The target is an ABM domain-containing protein from Myxococcota.

Target sequence: MANMVIAVYRPREGHEARLLEVVREHVPALRRLGLATARPPVVLRAKDGSLLEIFEWVSAEAVEKAHHHPEVQKLWARFEEVCEWTPLGALEEAKVPFSHFDLVEF

Starting nanobody, numbered sequentially: QVQLQESGGGLVQAGGSLRLSCAASGSTKFIHAMTWYRQAPGKQREWVATMRNDGSITYASSVEGRFTLSRDNAKNTVYLQMNSLKPEDTAVYYCNLQGIFLEYWGQGTQVTVSS

Co-folded model of the target and the binder:
């Protein structure tokens, strides 16, 4: 069963541009590998510079496959170099209703 | 697929010690955190301790100073050393592994502390 996720990437100091490059590549690579659906991802920027990536996995099995796929492993290693994965609730935007974000387009 | 197996539970007198183990099979290299939770009958599941991939460890205030979380990477195993056990520590203890976009739970191990 397909499912939507929200990932939050908090860039390490000085790595904001590198994070943007990795995010640009992420869902397109997952789609080419048959792991993400054709639904377009939404990428947002929070006030603290964190990026939110909202996208759809084809299935739970697809997530499992991603963990063992060499191309995905290389992408996720790049994420680890440039950001921290943080809880959605850590964002100031998560503390108020009607929060606004900047849209990131590639 | 990752599978988690807890062990080391049992019956112990108050003031005693137990060491719980959580062994992961089929593990992935993109683990974000490994966490112990516990649940006593009729109560909500309670967070106990988390070890993150950067090596940092945090504990619930109710167990801090008595419980110690540690890891053996060669065995893909996380340990929870529980000292100075109290009857209030009686619960089923669950291991949780949070990977990138994934979460796994073990089946749980019973810890019973008698007065």
């Amino acid at each position: 069963m397909a499912n939507m996720v929200i990932a939050v990437y908090r860039p390490r100091e000085g790595h904001e541009a590198r994070l943007l490059e990795v995010v640009r590549e992420h869902v397109p690579a997952l789609r080419r590998l048959g792991l993400a659906t054709a639904r377009p991802p939404v990428v947002l920027r929070a006030k603290d510079g964190s990026l939110l990536e909202i996208f759809e996995w084809v299935s739970a099995e697809a997530v499992e496959k991603a963990h063992h796929h060499p191309e995905v492993q290389k992408l996720w290693a790049r994420f680890e170099e440039v950001c921290e994965w943080t809880p959605l609730g850590a964002l100031e935007e998560a503390k108020v209703p009607f929060s606004h974000f900047d849209l990131v387009e590639f | 697929q990752v599978q988690l197996q807890e062990s080391g539970g049992g019956l112990v007198q108050a003031g005693g010690s137990l060491r719980l183990s959580c062994a992961a099979s089929g593990s992935t290299k993109f683990i974000h955190a490994m966490t112990w939770y516990r649940q006593a009958p009729g109560k909500q599941r309670e967070w106990v301790a988390t070890m993150r991939n950067d090596g940092s460890i945090t504990y619930a205030s109710s167990v801090e100073g008595r419980f110690t979380l540690s890891r053996d990477n060669a065995k893909n195993t996380v340990y929870l050393q529980m000292n100075s056990l109290k009857p209030e520590d009686t619960a089923v203890y669950y291991c949780n592994l949070q990977g990138i976009f994934l979460e796994y739970w073990g089946q749980g191990t019973q810890v019973t502390v008698s007065s």

All structures and effects on binding described here are computed predictions, not measurements.

## Round 1

Against the target, the T28W/L102W variant is predicted to perform far worse than the starting nanobody. No reliable binding pose emerges. In the parent sequence, CDR1 residue T28 has no steady contact, while CDR3 residue L102 rests against target V63, E64 and H67. Tryptophan may be too bulky at 102, although neither mutation is tested alone.

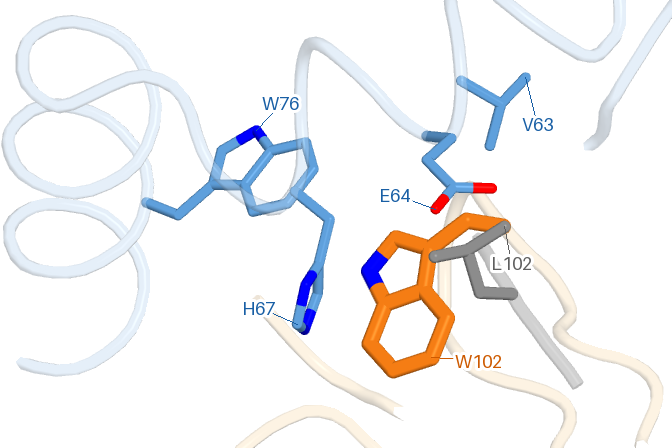
L102W near target V63, E64, H67 and W76, with the old side chain gray, the new one orange and target residues blue. Dashes in these pictures mark polar contacts in a single prediction; a bond that most other predictions lack is treated as absent in the text.

## Round 2

The sequence containing T28Q/F30N is predicted to bind about as tightly as the parent. Position 28 stays unengaged. In CDR1, F30 lies against target helix residues Q73, W76, A77 and E80, whereas N30 only grazes target H67. The contacts do not explain why this loss costs so little. The parent is retained.

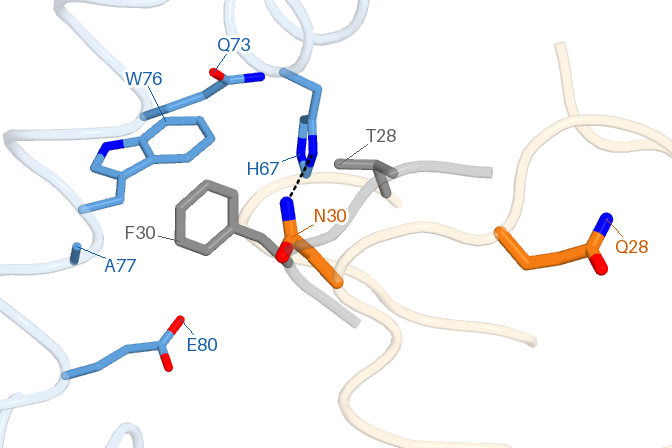
F30N and T28Q with target H67, Q73, W76, A77 and E80.

## Round 3

If K29R/H32L is introduced in CDR1, binding is likely to improve. K29 packs against target Q73, while R29 forms a salt bridge with target E80. L32 settles against target W85, which H32 hardly reaches. Charge pairing and nonpolar packing could both contribute, and this variant becomes the parent.

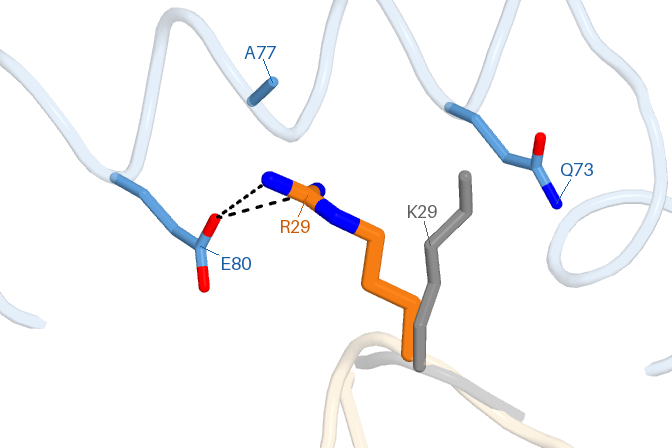
K29R with target Q73, A77 and E80.

## Round 4

The F101Y variant is predicted to perform on par with the parent. Both rings at this CDR3 position occupy a largely nonpolar pocket formed by target V5, A7, H26, F55, W57 and W76. Tyrosine adds a hydrogen bond to target Y9, perhaps offset by the cost of burying its hydroxyl. F101 is kept.

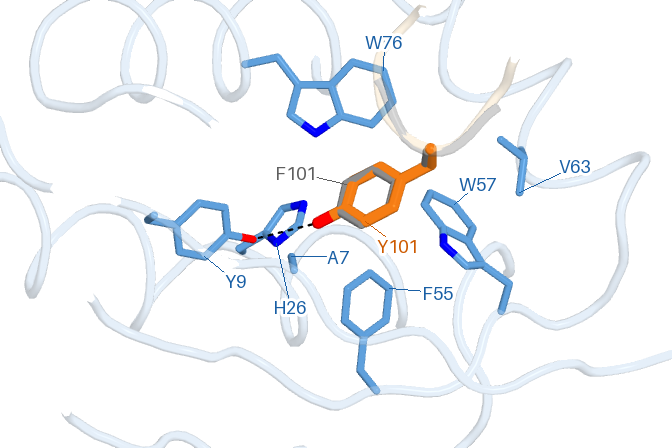
F101Y among target A7, Y9, H26, F55, W57, V63 and W76.

## Round 5

With F30A, the nanobody is predicted to bind more loosely. Alanine keeps none of the ring's contacts with target Q73, W76, A77 and E80, so F30 stays. Lost packing may contribute, but is an incomplete explanation, since N30 gave up the same contacts without evident cost in a different background.

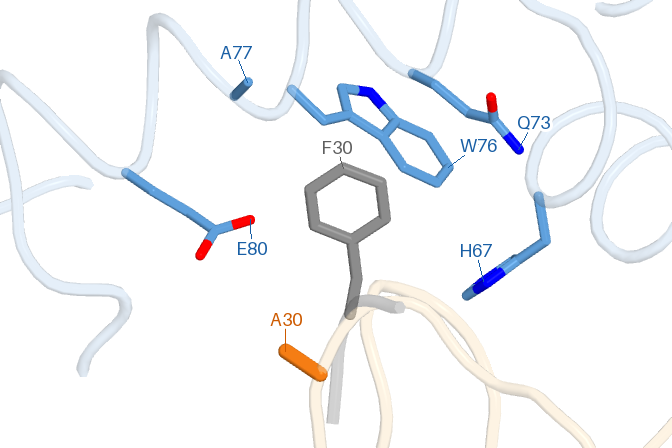
F30A with target H67, Q73, W76, A77 and E80.

## Round 6

If L102T is made, binding is likely to be better. Threonine retains leucine's packing against target V63 and H67 but not E64, and binder T28 now reaches target H67. The smaller, more polar side chain may let the loops seat more comfortably beside this helix. T102 is carried forward.

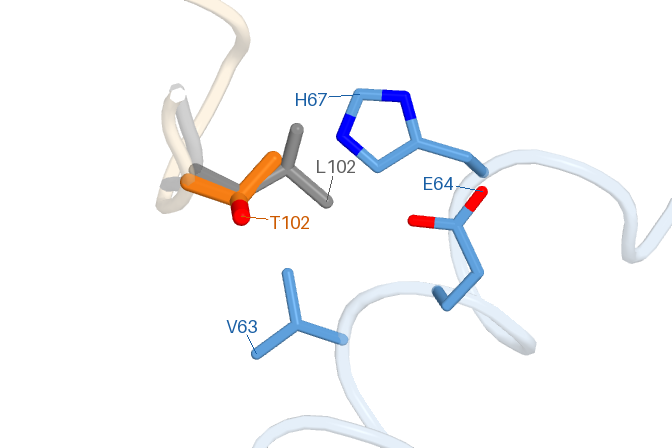
L102T with target V63, E64 and H67.

## Round 7

The T28I/I100N/F101H/Y104F variant is predicted to perform far worse than the parent and has no dependable pose. In the parent, T28 hydrogen-bonds to target H67, as does the backbone of I100, whose side chain lies against target W76 and W85. Y104 hydrogen-bonds to target E64. The mutations remove two bonding hydroxyls and put polar groups at nonpolar sites 100 and 101, any of which could matter.

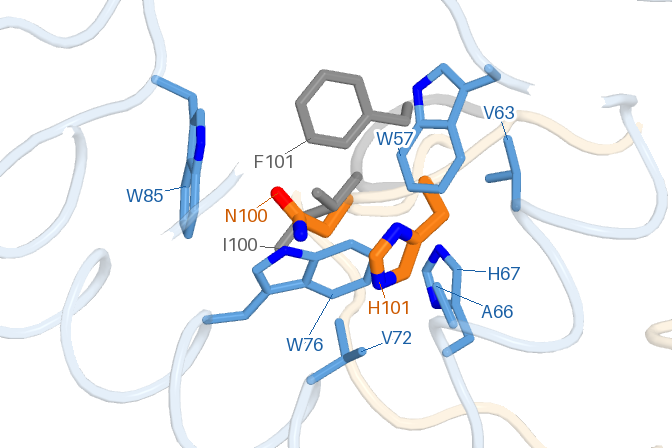
F101H and I100N, overlaid on the parent's pose, with target W57, V63, A66, H67, V72, W76 and W85.

## Round 8

The sequence containing F101I/Y104N is predicted to bind far more loosely, and its placement is uncertain. Isoleucine probably fills the target pocket less well than the flat ring of F101, and asparagine may be too short to replace Y104 against target E64. The two effects cannot be separated.

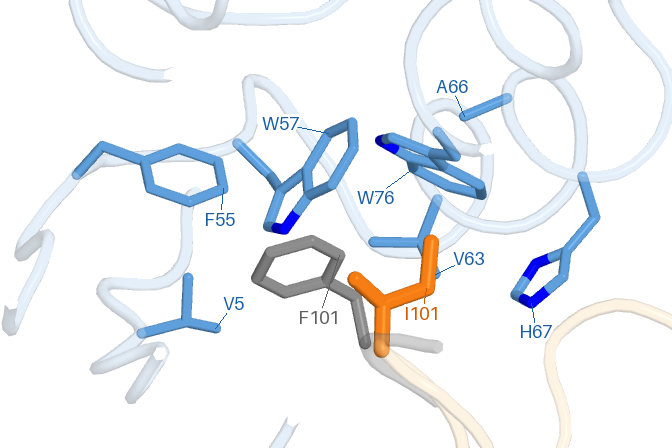
F101I with target V5, F55, W57, V63, A66, H67 and W76.

## Round 9

If F30W/I31A/N53K/I100L is introduced, binding is likely to improve. Like F30, W30 contacts target Q73 and W76, but it trades E80 for H67 and A77. In CDR2, where N53 had no steady contact, K53 makes a second salt bridge to target E80. L100 preserves the contacts of I100, and position 31 remains unengaged.

Binder T28 and T102 lose contact with target H67. The broader ring and added charge pair may outweigh these losses, though neither is isolated. All four mutations enter the parent.

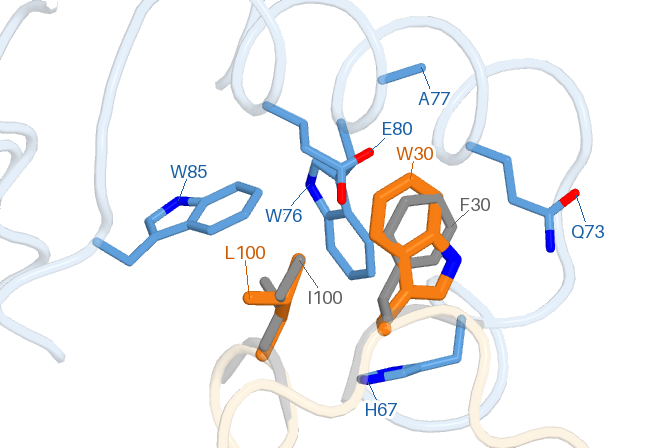
F30W and I100L with target H67, Q73, W76, A77, E80 and W85.

## Round 10

Against the target, the L100I/Y104A variant is predicted to perform worse than the parent. I100 makes the same contacts as L100, but A104 loses tyrosine's packing and hydrogen bond with target E64. Binder T102 also leaves target V63, while binder Q1 gains a backbone hydrogen bond to target E64. Losing the tyrosine is the likelier cause, and the parent stands.

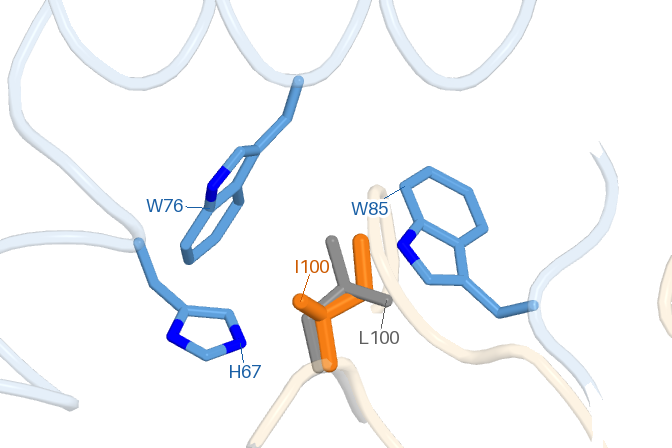
L100I with target H67, W76 and W85.

## Round 11

The sequence containing R29K/K53S/L100S/T102P is predicted to bind far more weakly, with no trustworthy pose. Serine cannot reproduce the K53 salt bridge to target E80 or the L100 packing against target W76 and W85. K29 keeps its charge but may not pair with target E80 as R29 does, and proline could distort CDR3 beside target V63.

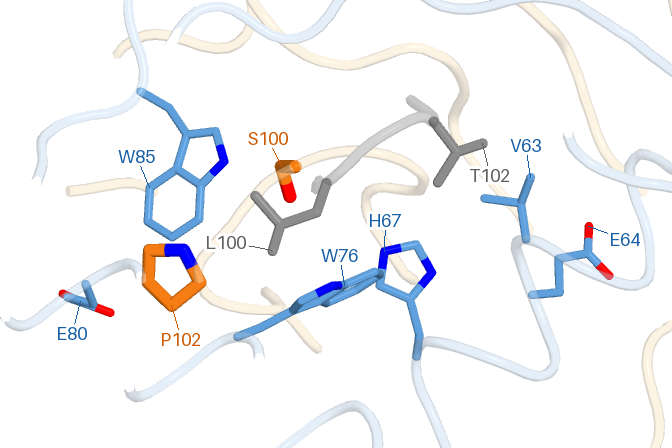
L100S and T102P with target V63, E64, H67, W76, E80 and W85.

## Round 12

If L32I is made, binding is likely to be comparable. Both side chains rest against target W85, suggesting that this contact accepts either branching pattern. L32 is retained.

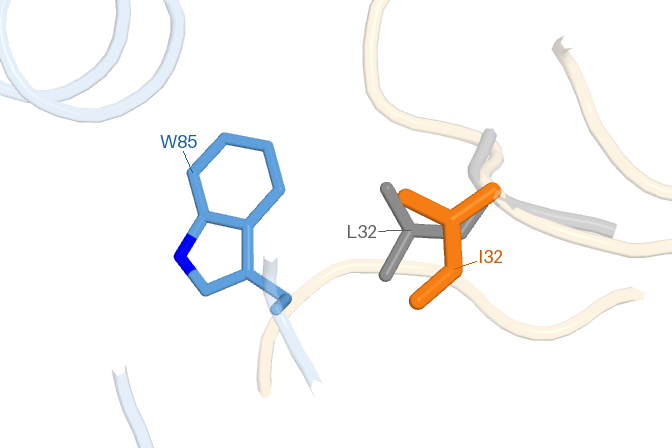
L32I beside target W85.

## Round 13

The L32W/L100V/F101L/Y104H variant is predicted to perform far worse than the parent. No convincing pose is found. Position 32 grows and position 100 shrinks beside target W85, the pocket loses its aromatic occupant, and histidine may not reach target E64 as Y104 does. Because the first three positions remain hydrophobic, shape may matter as well as nonpolar character.

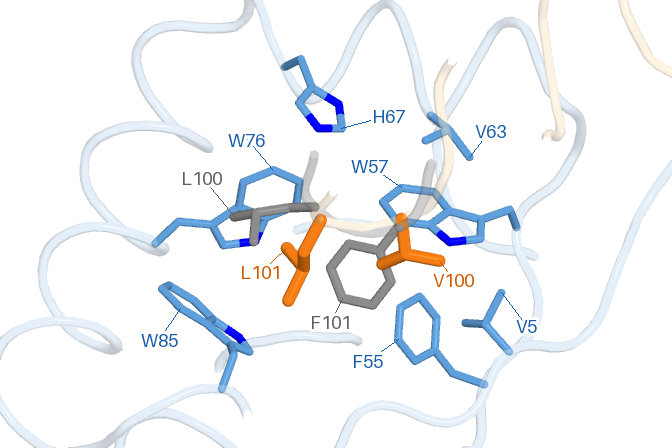
F101L and L100V with target V5, F55, W57, V63, H67, W76 and W85.

## Round 14

With R29H/Y104G, predicted binding is much looser and the pose is unresolved. Histidine, shorter and mostly neutral, is a poor substitute for R29 opposite target E80, and glycine has no side chain to offer target E64. The A104 variant kept its pose, so the loss of R29 or glycine's flexibility may add to the damage.

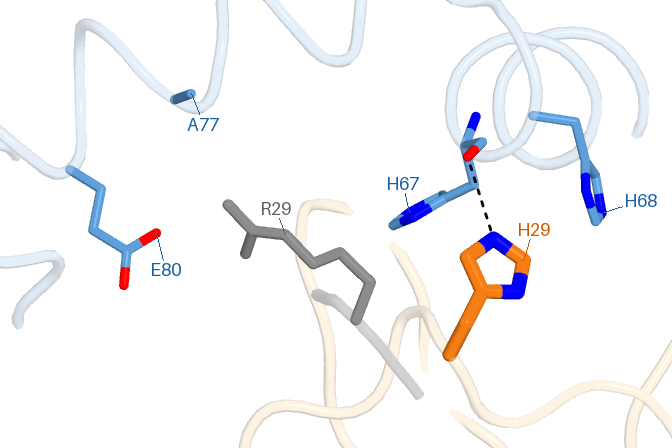
R29H with target H67, H68, A77 and E80.

## Round 15

If W30F/I57K/G99M/L100P is introduced, binding is likely to be poorer. F30 exchanges tryptophan's contact with target H67 for one with E80, and binder position 57 stays unengaged. M99 packs against target H67, which G99 only brushes. P100 keeps leucine's contacts and also packs against that histidine. These contacts do not clearly explain the decline, although replacing glycine and adding proline could strain CDR3. The parent is unchanged.

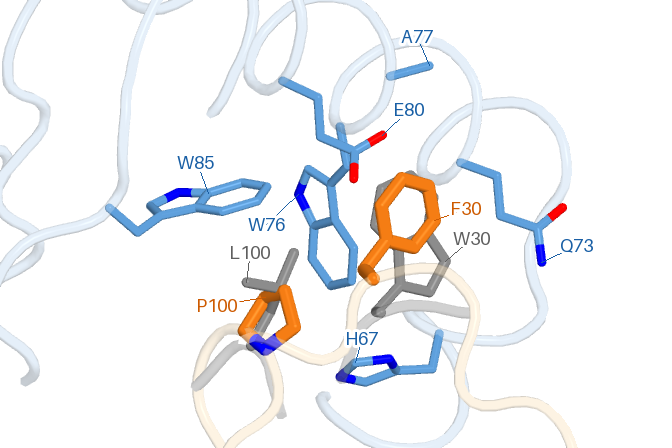
W30F and L100P with target H67, Q73, W76, A77, E80 and W85.

## Round 16

Against the target, the R29H/L32S/L100R/T102Y variant is predicted to do far worse than the parent, and it cannot be placed reliably. Histidine probably forfeits the R29 salt bridge to target E80. S32 and R100 replace the leucines against target W85 with polar or charged groups, while Y102 may crowd target V63. No single cause can be assigned.

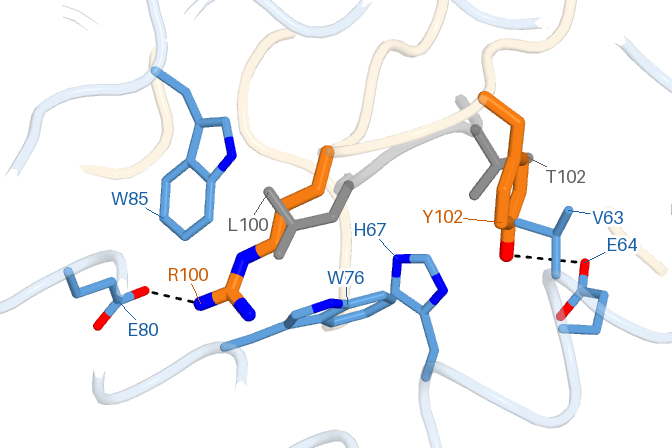
L100R and T102Y with target V63, E64, H67, W76, E80 and W85.

## Round 17

The sequence containing L100Q/Y104E is predicted to bind far more loosely and lacks a credible pose. Glutamine puts a polar amide where L100 meets target W76 and W85. Glutamate replaces the hydrogen bond from Y104 to target E64 with a probable charge repulsion. Neither is carried forward.

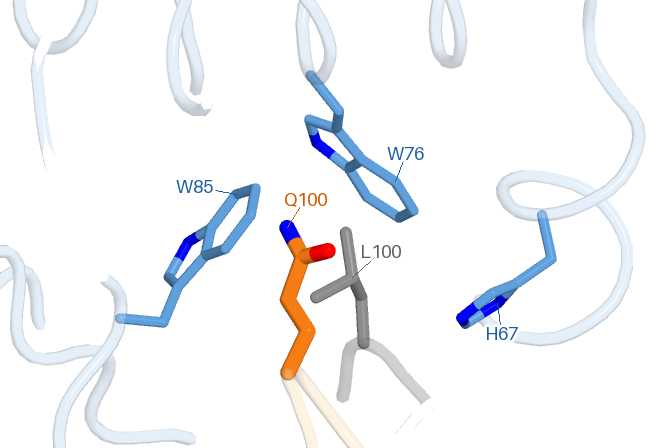
L100Q with target H67, W76 and W85.

## Final design and target preferences

The best design comes from round 9 and carries K29R/F30W/I31A/H32L/N53K/I100L/L102T. It has a confidently modelled interface and is predicted to bind far better than the starting nanobody.

Final sequence: QVQLQESGGGLVQAGGSLRLSCAASGSTRWALAMTWYRQAPGKQREWVATMRKDGSITYASSVEGRFTLSRDNAKNTVYLQMNSLKPEDTAVYYCNLQGLFTEYWGQGTQVTVSS

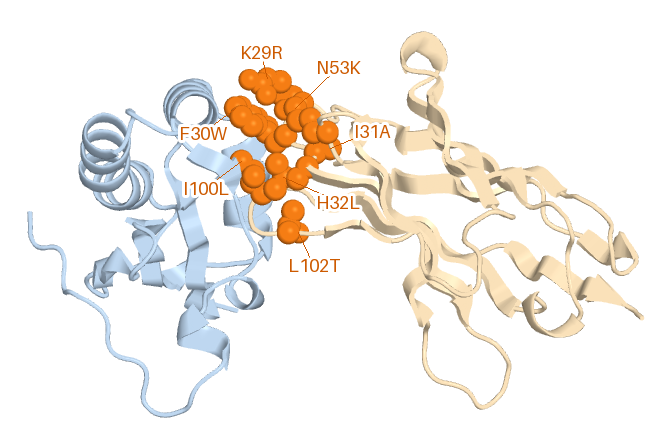
The final complex, with the target pale blue, the binder pale orange and side chains that differ from the start as orange spheres.

The predictions favor phenylalanine or tyrosine at binder position 101, filling the pocket around target F55, W57 and W76. They favor leucine or isoleucine at 32 and 100 against target W85, with the backbone of 100 bonded to target H67. The best design also pairs R29 and K53 with target E80 and lays W30 across target H67, Q73, W76 and A77, though these residues arrived in combinations. Threonine is preferred over leucine at 102, beside target V63, and tyrosine at 104, against target E64.

The predictions argue against alanine at 30, polar or charged residues at 100, aliphatic residues or histidine at 101, large aromatics at 102, histidine at 29 and replacement of Y104. Apart from F30A, these warnings rest on combined mutations, so each is individually less certain.